Scientist: The target is a Fido domain-containing protein from Gluconobacter oxydans: MLEKSDLAPELYDNYIHYLKNISEIPYDGDRPFLSCEDVLDAHYLIGNHFLKKGEGMGGFGPKDFGLLSSAVARQLTSVGGMYVYDDMWEIASSLIFGLVNDHPFHDANKRTAFLSSVFLC

The starting design is an 85-residue minibinder: MRRSLSSSERREYAEDLIEDSIDYFDAIDGEEGISDNPSYLVALVQLRVVERALKASGGKSKALRKQRRKIRRKLERMVREARRQ

Modelled complex:
Amino acid sequence: MLEKSDLAPELYDNYIHYLKNISEIPYDGDRPFLSCEDVLDAHYLIGNHFLKKGEGMGGFGPKDFGLLSSAVARQLTSVGGMYVYDDMWEIASSLIFGLVNDHPFHDANKRTAFLSSVFLC
Amino acid sequence: MRRSLSSSERREYAEDLIEDSIDYFDAIDGEEGISDNPSYLVALVQLRVVERALKASGGKSKALRKQRRKIRRKLERMVREARRQ
């Protein structure tokens, strides 16, 4: 979770609004895993960077919470009780696929996928 | 297993990564076969992890420099293949 000092004041209020609306994917195991909150944190850090540079972002934040949850859930894809993705790079690829192709955010889906995956690794 | 990053560390790391990756995202902007390719983005993540480790080592690790070169060639190959189509 980002702190108030991590974001510009106007962006922080927007972040908190969307953070309250996330439906998290339950996971309490030891696998490398990024939650919806972790992805949202990456997304808002990107937005803050561009705001500090004086660059606007058209439409900001989640477009569809269901798509965000679905992208995050790809990391835990299983068949016959066994995870499909076994190593860190496969897990990251599953998340990137969902973010890049399904566009859960209004903007910066590729940059969000990149930064989130770096946090995973 | 890498330790969890603090909020401050995540913020600093994000700023460095966004700035360092601008050229890579600009190079693929508008390239449909690359910009939506998850394999390209995974390779870019791998490159940034290696580059950060090299910076932490003062650039002195032969193994890390070899890994960086290998990943860069993989990225270049993917761009060439996408443009050929």
């Amino acid at each position: 979770m980002l702190e108030k000092s991590d974001l510009a004041p106007e962006l922080y209020d927007n972040y908190i609004h969307y953070l309250k609306n996330i439906s998290e994917i339950p996971y309490d195991g030891d696998r490398p895993f990024l939650s919806c909150e972790d992805v949202l944190d990456a997304h808002y850090l990107i937005g803050n960077h561009f705001l500090k540079k004086g660059e606007g972002m058209g439409g900001f934040g989640p477009k569809d919470f269901g798509l965000l949850s679905s992208a995050v859930a790809r990391q835990l894809t299983s068949v016959g009780g066994m995870y499909v993705y076994d190593d860190m790079w496969e897990i990251a690829s599953s998340l990137i696929f969902g973010l890049v192709n399904d566009h859960p955010f209004h903007d910066a889906n590729k940059r969000t996928a990149f930064l989130s995956s770096v946090f995973l690794c | 297993m890498r330790r969890s990053l603090s909020s401050s560390e995540r913020r600093e790391y994000a700023e460095d990564l966004i700035e360092d990756s601008i050229d890579y995202f600009d190079a693929i902007d508008g390239e449909e076969g690359i910009s939506d390719n998850p394999s390209y983005l995974v390779a870019l993540v791998q490159l940034r992890v290696v580059e950060r480790a090299l910076k932490a080592s003062g650039g002195k690790s032969k193994a890390l420099r070899k890994q960086r070169r290998k990943i860069r060639r993989k990225l270049e190959r993917m761009v060439r293949e996408a443009r050929r189509q």

What is the site like?

Colleague: It is mostly helical. Binder helices 1 and 3 cover a hydrophobic surface that includes target Leu45, Trp89, Ile96, Phe114 and Val118, with salt bridges around it. All structures and binding effects here are computed estimates, untested by experiment.

Scientist: After R2Y, how well does the binder bind?

Colleague: Better, by prediction. In the binder's N-terminal loop, Arg2 only grazes the target. Tyr2 lies against target Asp38, Asp41 and Phe119 and hydrogen-bonds to Asp41, so its ring and hydroxyl may anchor the loop. This mutant becomes the parent sequence.

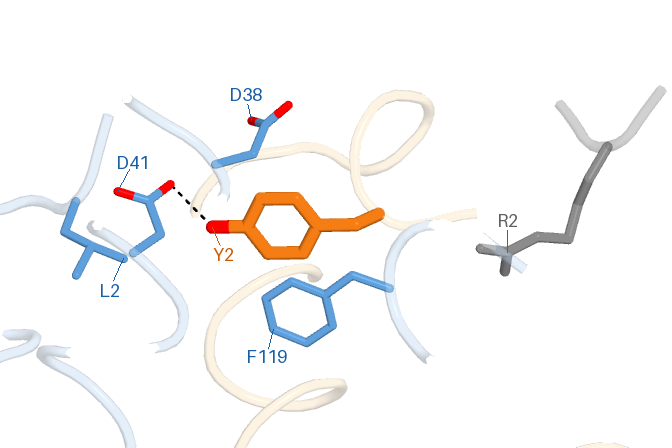
R2Y beside target Asp38, Asp41 and Phe119, with the old side chain gray, the new one orange and target residues blue. Each close-up shows one of several predicted models, with close polar atoms joined by dashes; a bond that most other predictions lack is treated as absent in the text.

Scientist: Does I18Y+D29Q bring stronger binding than the parent sequence?

Colleague: No, predicted binding weakens. On binder helix 1, Tyr18 keeps isoleucine's contacts with target Leu45, Ile46, His49 and Leu115, adding a hydrogen bond to His49. Loop residue Gln29 settles against target Arg111. These gains don't explain the decline, though binder Tyr2 loses some contact.

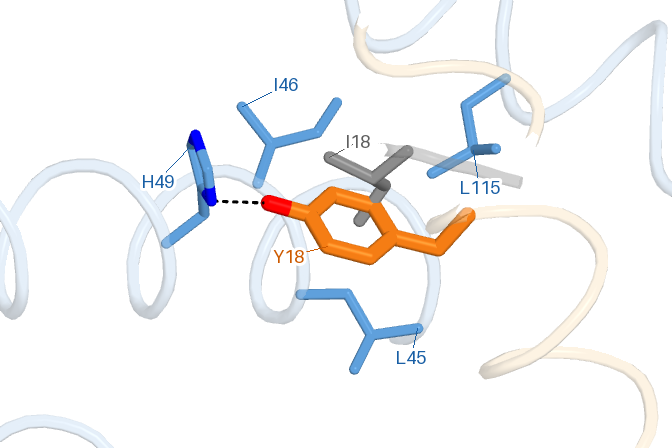
I18Y among target Leu45, Ile46, His49 and Leu115.

Scientist: If the binder carried Y24R, would binding get stronger?

Colleague: No, it is expected to weaken. Tyr24 on binder helix 1 rests on target Phe114, whereas arginine finds no lasting partner. The aromatic contact seems to matter.

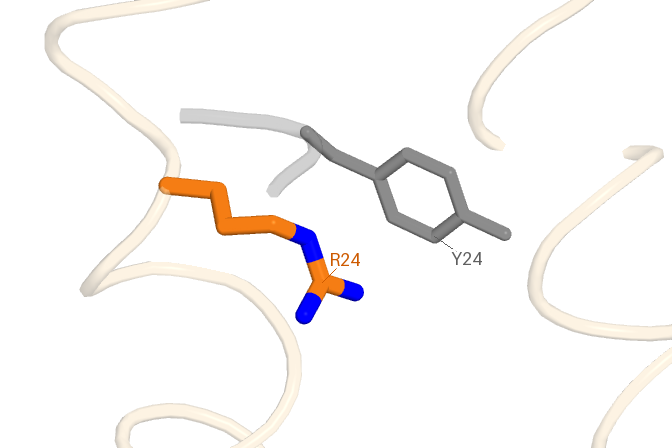
Y24R, with no target residue near enough to draw.

Scientist: Summarise the consequence of R3W+Q46I.

Colleague: Reduced binding, in the model. In the binder's loop, Trp3 touches target Leu34, Asp38 and Phe119 but gives up arginine's salt bridge to Asp38, and neighboring Tyr2 loses both aspartates. On binder helix 3, Ile46 meets target Trp89 as glutamine does. The lost polar contacts may be the cost.

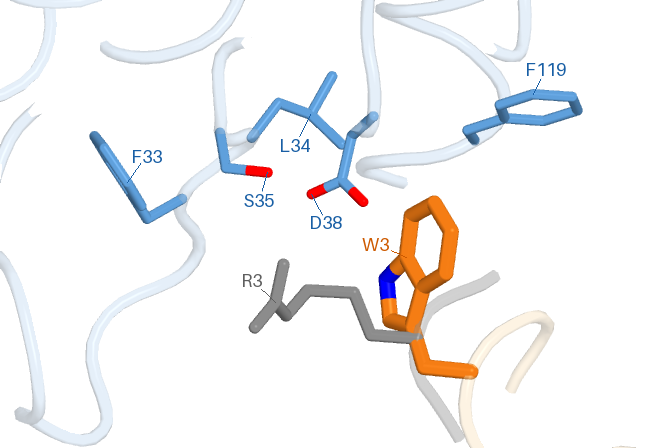
R3W near target Leu34, Asp38 and Phe119.

Scientist: Is Y2N+R11N beneficial, detrimental or neutral?

Colleague: Predicted to be detrimental. Binder Asn2 holds none of tyrosine's contacts, and Asn11 on helix 1 swaps a salt bridge to target Asp6 for a hydrogen bond. Either loss could matter.

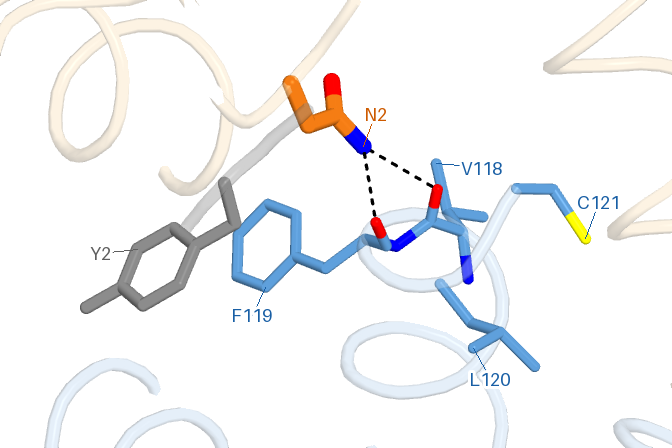
Y2N near target Val118, Phe119, Leu120 and Cys121.

Scientist: How does the binder fare after L17I+F25H?

Colleague: Far worse, by prediction. In the parent's helix 1, Leu17 contacts target Leu115, Val118 and Phe119, while Phe25 contacts target Ile46, Phe50, Arg111 and Phe114. The mutant has no reliable modeled pose, so any explanation is tentative, but polar histidine may suit that oily patch poorly.

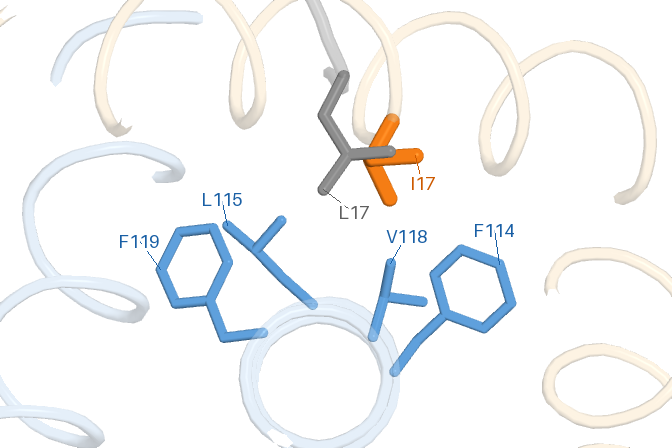
L17I with target Phe114, Leu115, Val118 and Phe119.

Scientist: Does L17A+A53R strengthen binding?

Colleague: Yes, stronger binding is predicted. Binder Ala17 keeps only target Val118 of leucine's partners, while binder Tyr13 gains Val118 and Tyr2 loses the aspartates. Position 53 on helix 3 has no stable contact either way. A smaller residue 17 may let helix 1 settle, but the two effects can't be separated. Both mutations enter the parent sequence.

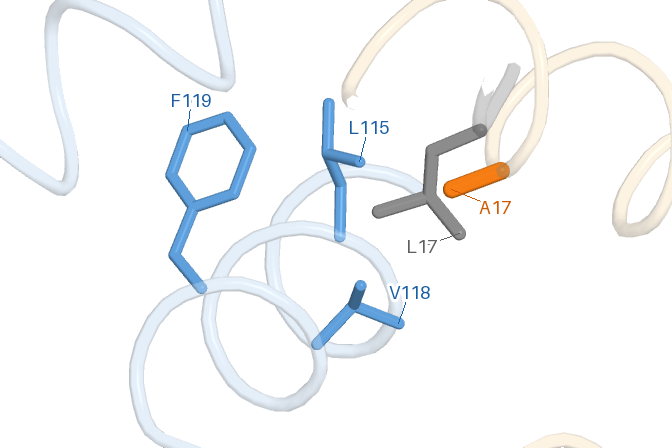
L17A facing target Leu115, Val118 and Phe119.

Scientist: Would Y13A+V42K tighten binding?

Colleague: No, it would likely loosen it. On binder helix 1, Ala13 loses tyrosine's packing against target Val118 and Phe119 and its hydrogen bond to the Val118 backbone. On helix 3, Lys42 keeps target Trp89 but loses Ser93, and brings charge to a largely nonpolar spot.

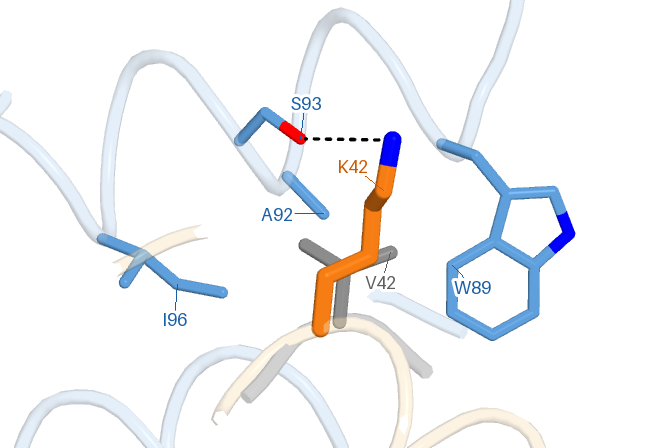
V42K beside target Trp89, Ala92, Ser93 and Ile96.

Scientist: What is the consequence of P38R+V45I?

Colleague: Greatly reduced predicted binding. On binder helix 3, Arg38 adds target Ser93 to proline's partners, Ile96 and Phe97, and Ile45 trades target Val118 for Cys121. Binder Glu32 and Asp36 lose their salt bridges to target Lys110, perhaps because the added bulk shifts the binder.

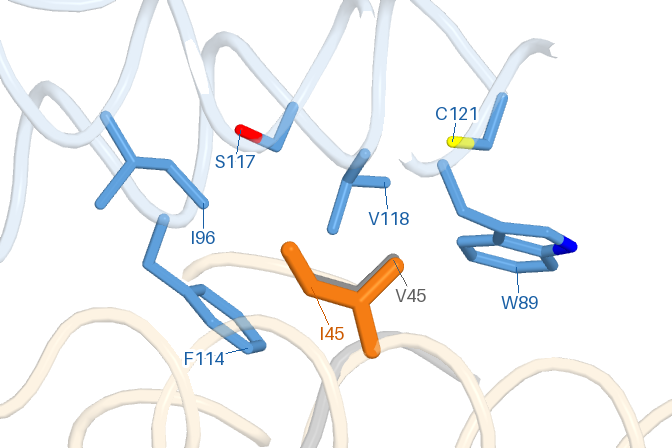
V45I among target Trp89, Phe114, Ser117, Val118 and Cys121.

Scientist: Which label fits V42L+R48E?

Colleague: Strongly beneficial, as modeled. On binder helix 3, Leu42 keeps target Trp89 and reaches Ile96 in place of Ser93, a better hydrophobic match. Glu48 lies against target Phe114 and Val118, which arginine only brushes. Either could drive the gain, and both join the parent sequence.

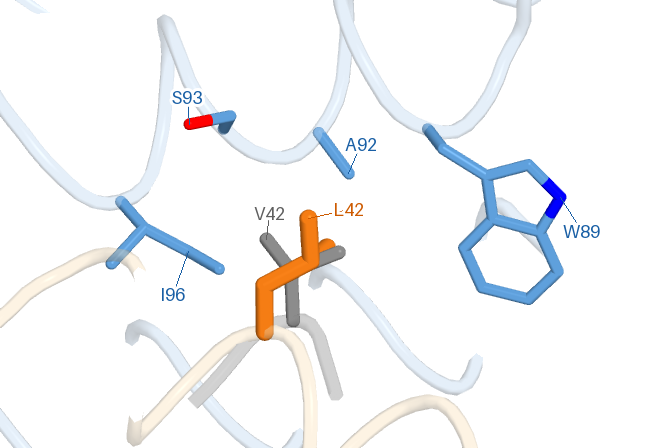
V42L beside target Trp89, Ala92, Ser93 and Ile96.

Scientist: How well does it bind after L44P?

Colleague: Much less well, the model suggests. Binder Pro44 still touches target Phe114, as leucine does, but proline lacks the backbone NH a helix needs and probably distorts helix 3. Binder Tyr24 also loses Phe114.

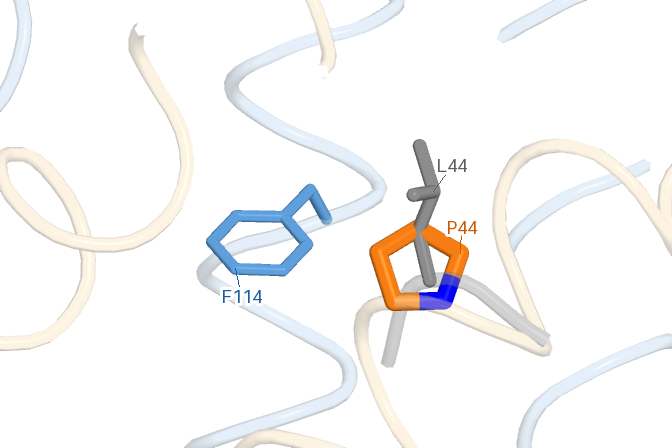
L44P next to target Phe114.

Scientist: Does A17K bring stronger binding?

Colleague: No, computed binding weakens. Binder Lys17 presses on target Val118, which alanine now scarcely reaches, but binder Ile18 loses target Leu45 and Tyr24 loses Phe114. A long, charged side chain seems to fit this hydrophobic surface poorly.

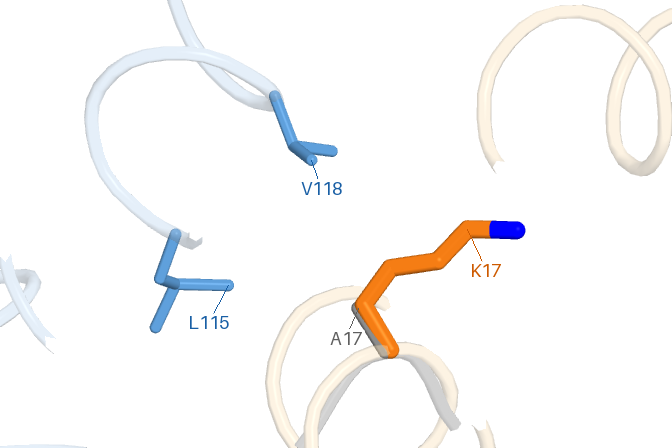
A17K near target Leu115 and Val118.

Scientist: If it carried V45L+R53Y, would binding improve?

Colleague: No, it is expected to weaken sharply. Binder Leu45 gains target Trp89 and Cys121 but loses Phe114, and binder Leu42 loses target Ile96. Tyr53 drops arginine's faint contact with target Cys121. Crowding at position 45 is plausible, though unproven.

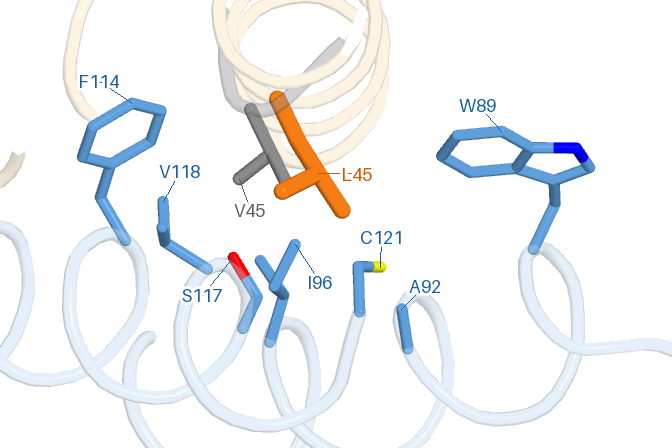
V45L among target Trp89, Phe114, Ser117, Val118 and Cys121.

Scientist: Sum up Y2M+P38V.

Colleague: Reduced binding is predicted. Binder Met2 lets go of target Phe119, and adjacent Arg3 loses its hydrogen bond to the backbone of target Phe33. Binder Val38 adds target Ser93 and Ile96 to proline's Phe97, apparently without compensating.

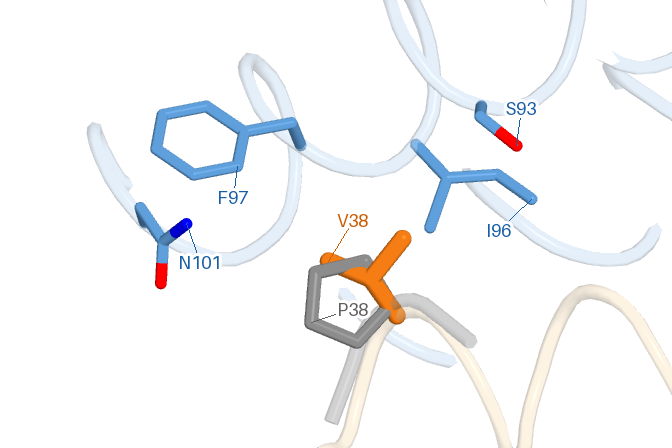
P38V near target Ser93, Ile96 and Phe97.

Scientist: How would you label Y24E+F25Y?

Colleague: Strongly detrimental, by prediction. Binder Glu24 leaves target Phe114, and Tyr25 keeps target Arg111 but loses Lys110 and Phe114. Both positions thus abandon the same ring, which may explain the large drop.

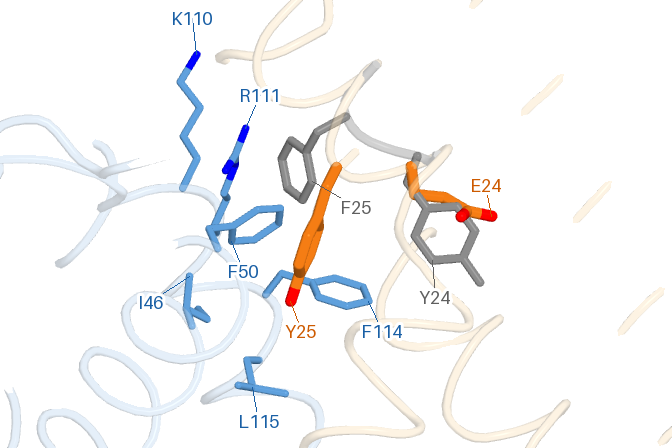
Y24E+F25Y with target Lys110, Arg111 and Phe114.

Scientist: And how well does it bind after I18F?

Colleague: Probably less well. Binder Phe18 meets the same target residues as isoleucine, but binder Tyr13 loses target Val118 and Phe25 loses target Lys110. As with tyrosine here, a ring may be too bulky for helix 1 to sit comfortably.

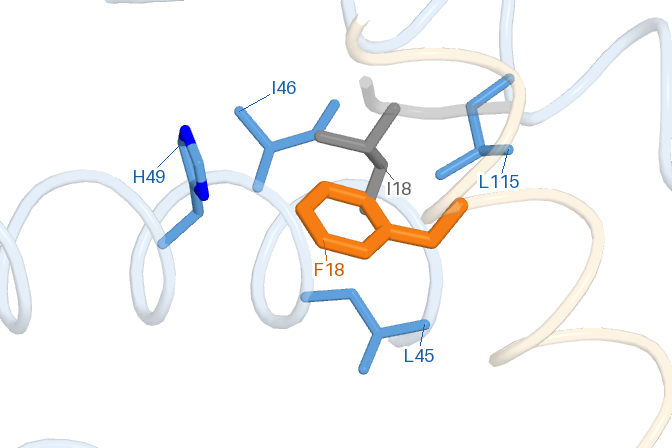
I18F among target Leu45, Ile46, His49 and Leu115.

Scientist: Does A14L+E48M strengthen binding?

Colleague: No, predicted binding falls steeply. Binder Leu14 adds target Leu45 to alanine's Phe119, and Met48 keeps glutamate's partners. However, binder Arg11 loses its salt bridge to target Asp6, and Tyr13 and Ile18 each lose some packing. Leucine may wedge helix 1 away, though the lost charge at 48 could also matter.

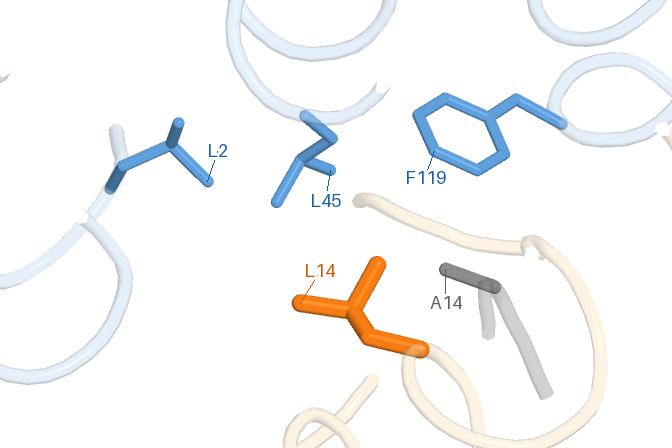
A14L near target Leu2, Leu45 and Phe119.

Scientist: Which design comes out best overall?

Colleague: The one carrying R2Y+L17A+V42L+R48E+A53R. It has a confidently modeled interface and is predicted to bind far better than the start: MYRSLSSSERREYAEDAIEDSIDYFDAIDGEEGISDNPSYLLALVQLEVVERRLKASGGKSKALRKQRRKIRRKLERMVREARRQ

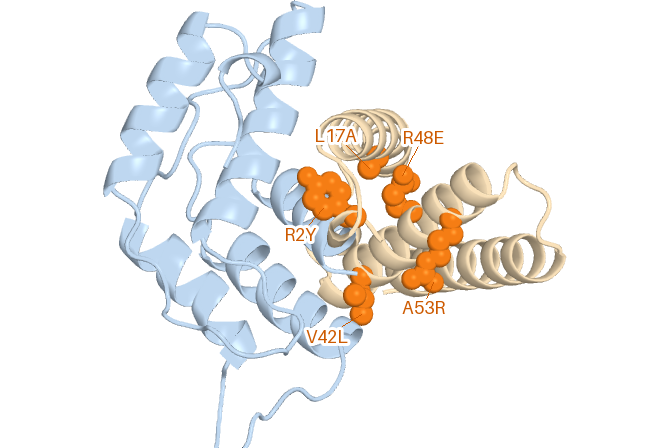
The final complex, with the target pale blue, the binder pale orange and side chains that differ from the start as orange spheres.

Scientist: So what does this target want from a binder?

Colleague: The predictions favor close, uncrowded coverage of its hydrophobic surface. That means binder aromatics at 24 and 25 against target Phe114, tyrosines at 2 and 13 against target Phe119, and isoleucine at 18 against target Leu45, Ile46, His49 and Leu115. Binder positions 14 and 17 seem best kept small.

On binder helix 3, they favor Pro38 by target Phe97, Leu42 against target Trp89 and Ile96, and Leu44, Val45 and Glu48 over target Phe114. At the rim, binder Arg11 pairs with target Asp6, and binder Glu32 and Asp36 with target Lys110. Many of these preferences come from paired mutations, so they are tentative individually.

The predictions disfavor proline at binder position 44, charge at 17 or 24, rings at 18 and probably extra bulk at 14 or 45. A new contact seems to help little when it displaces established ones.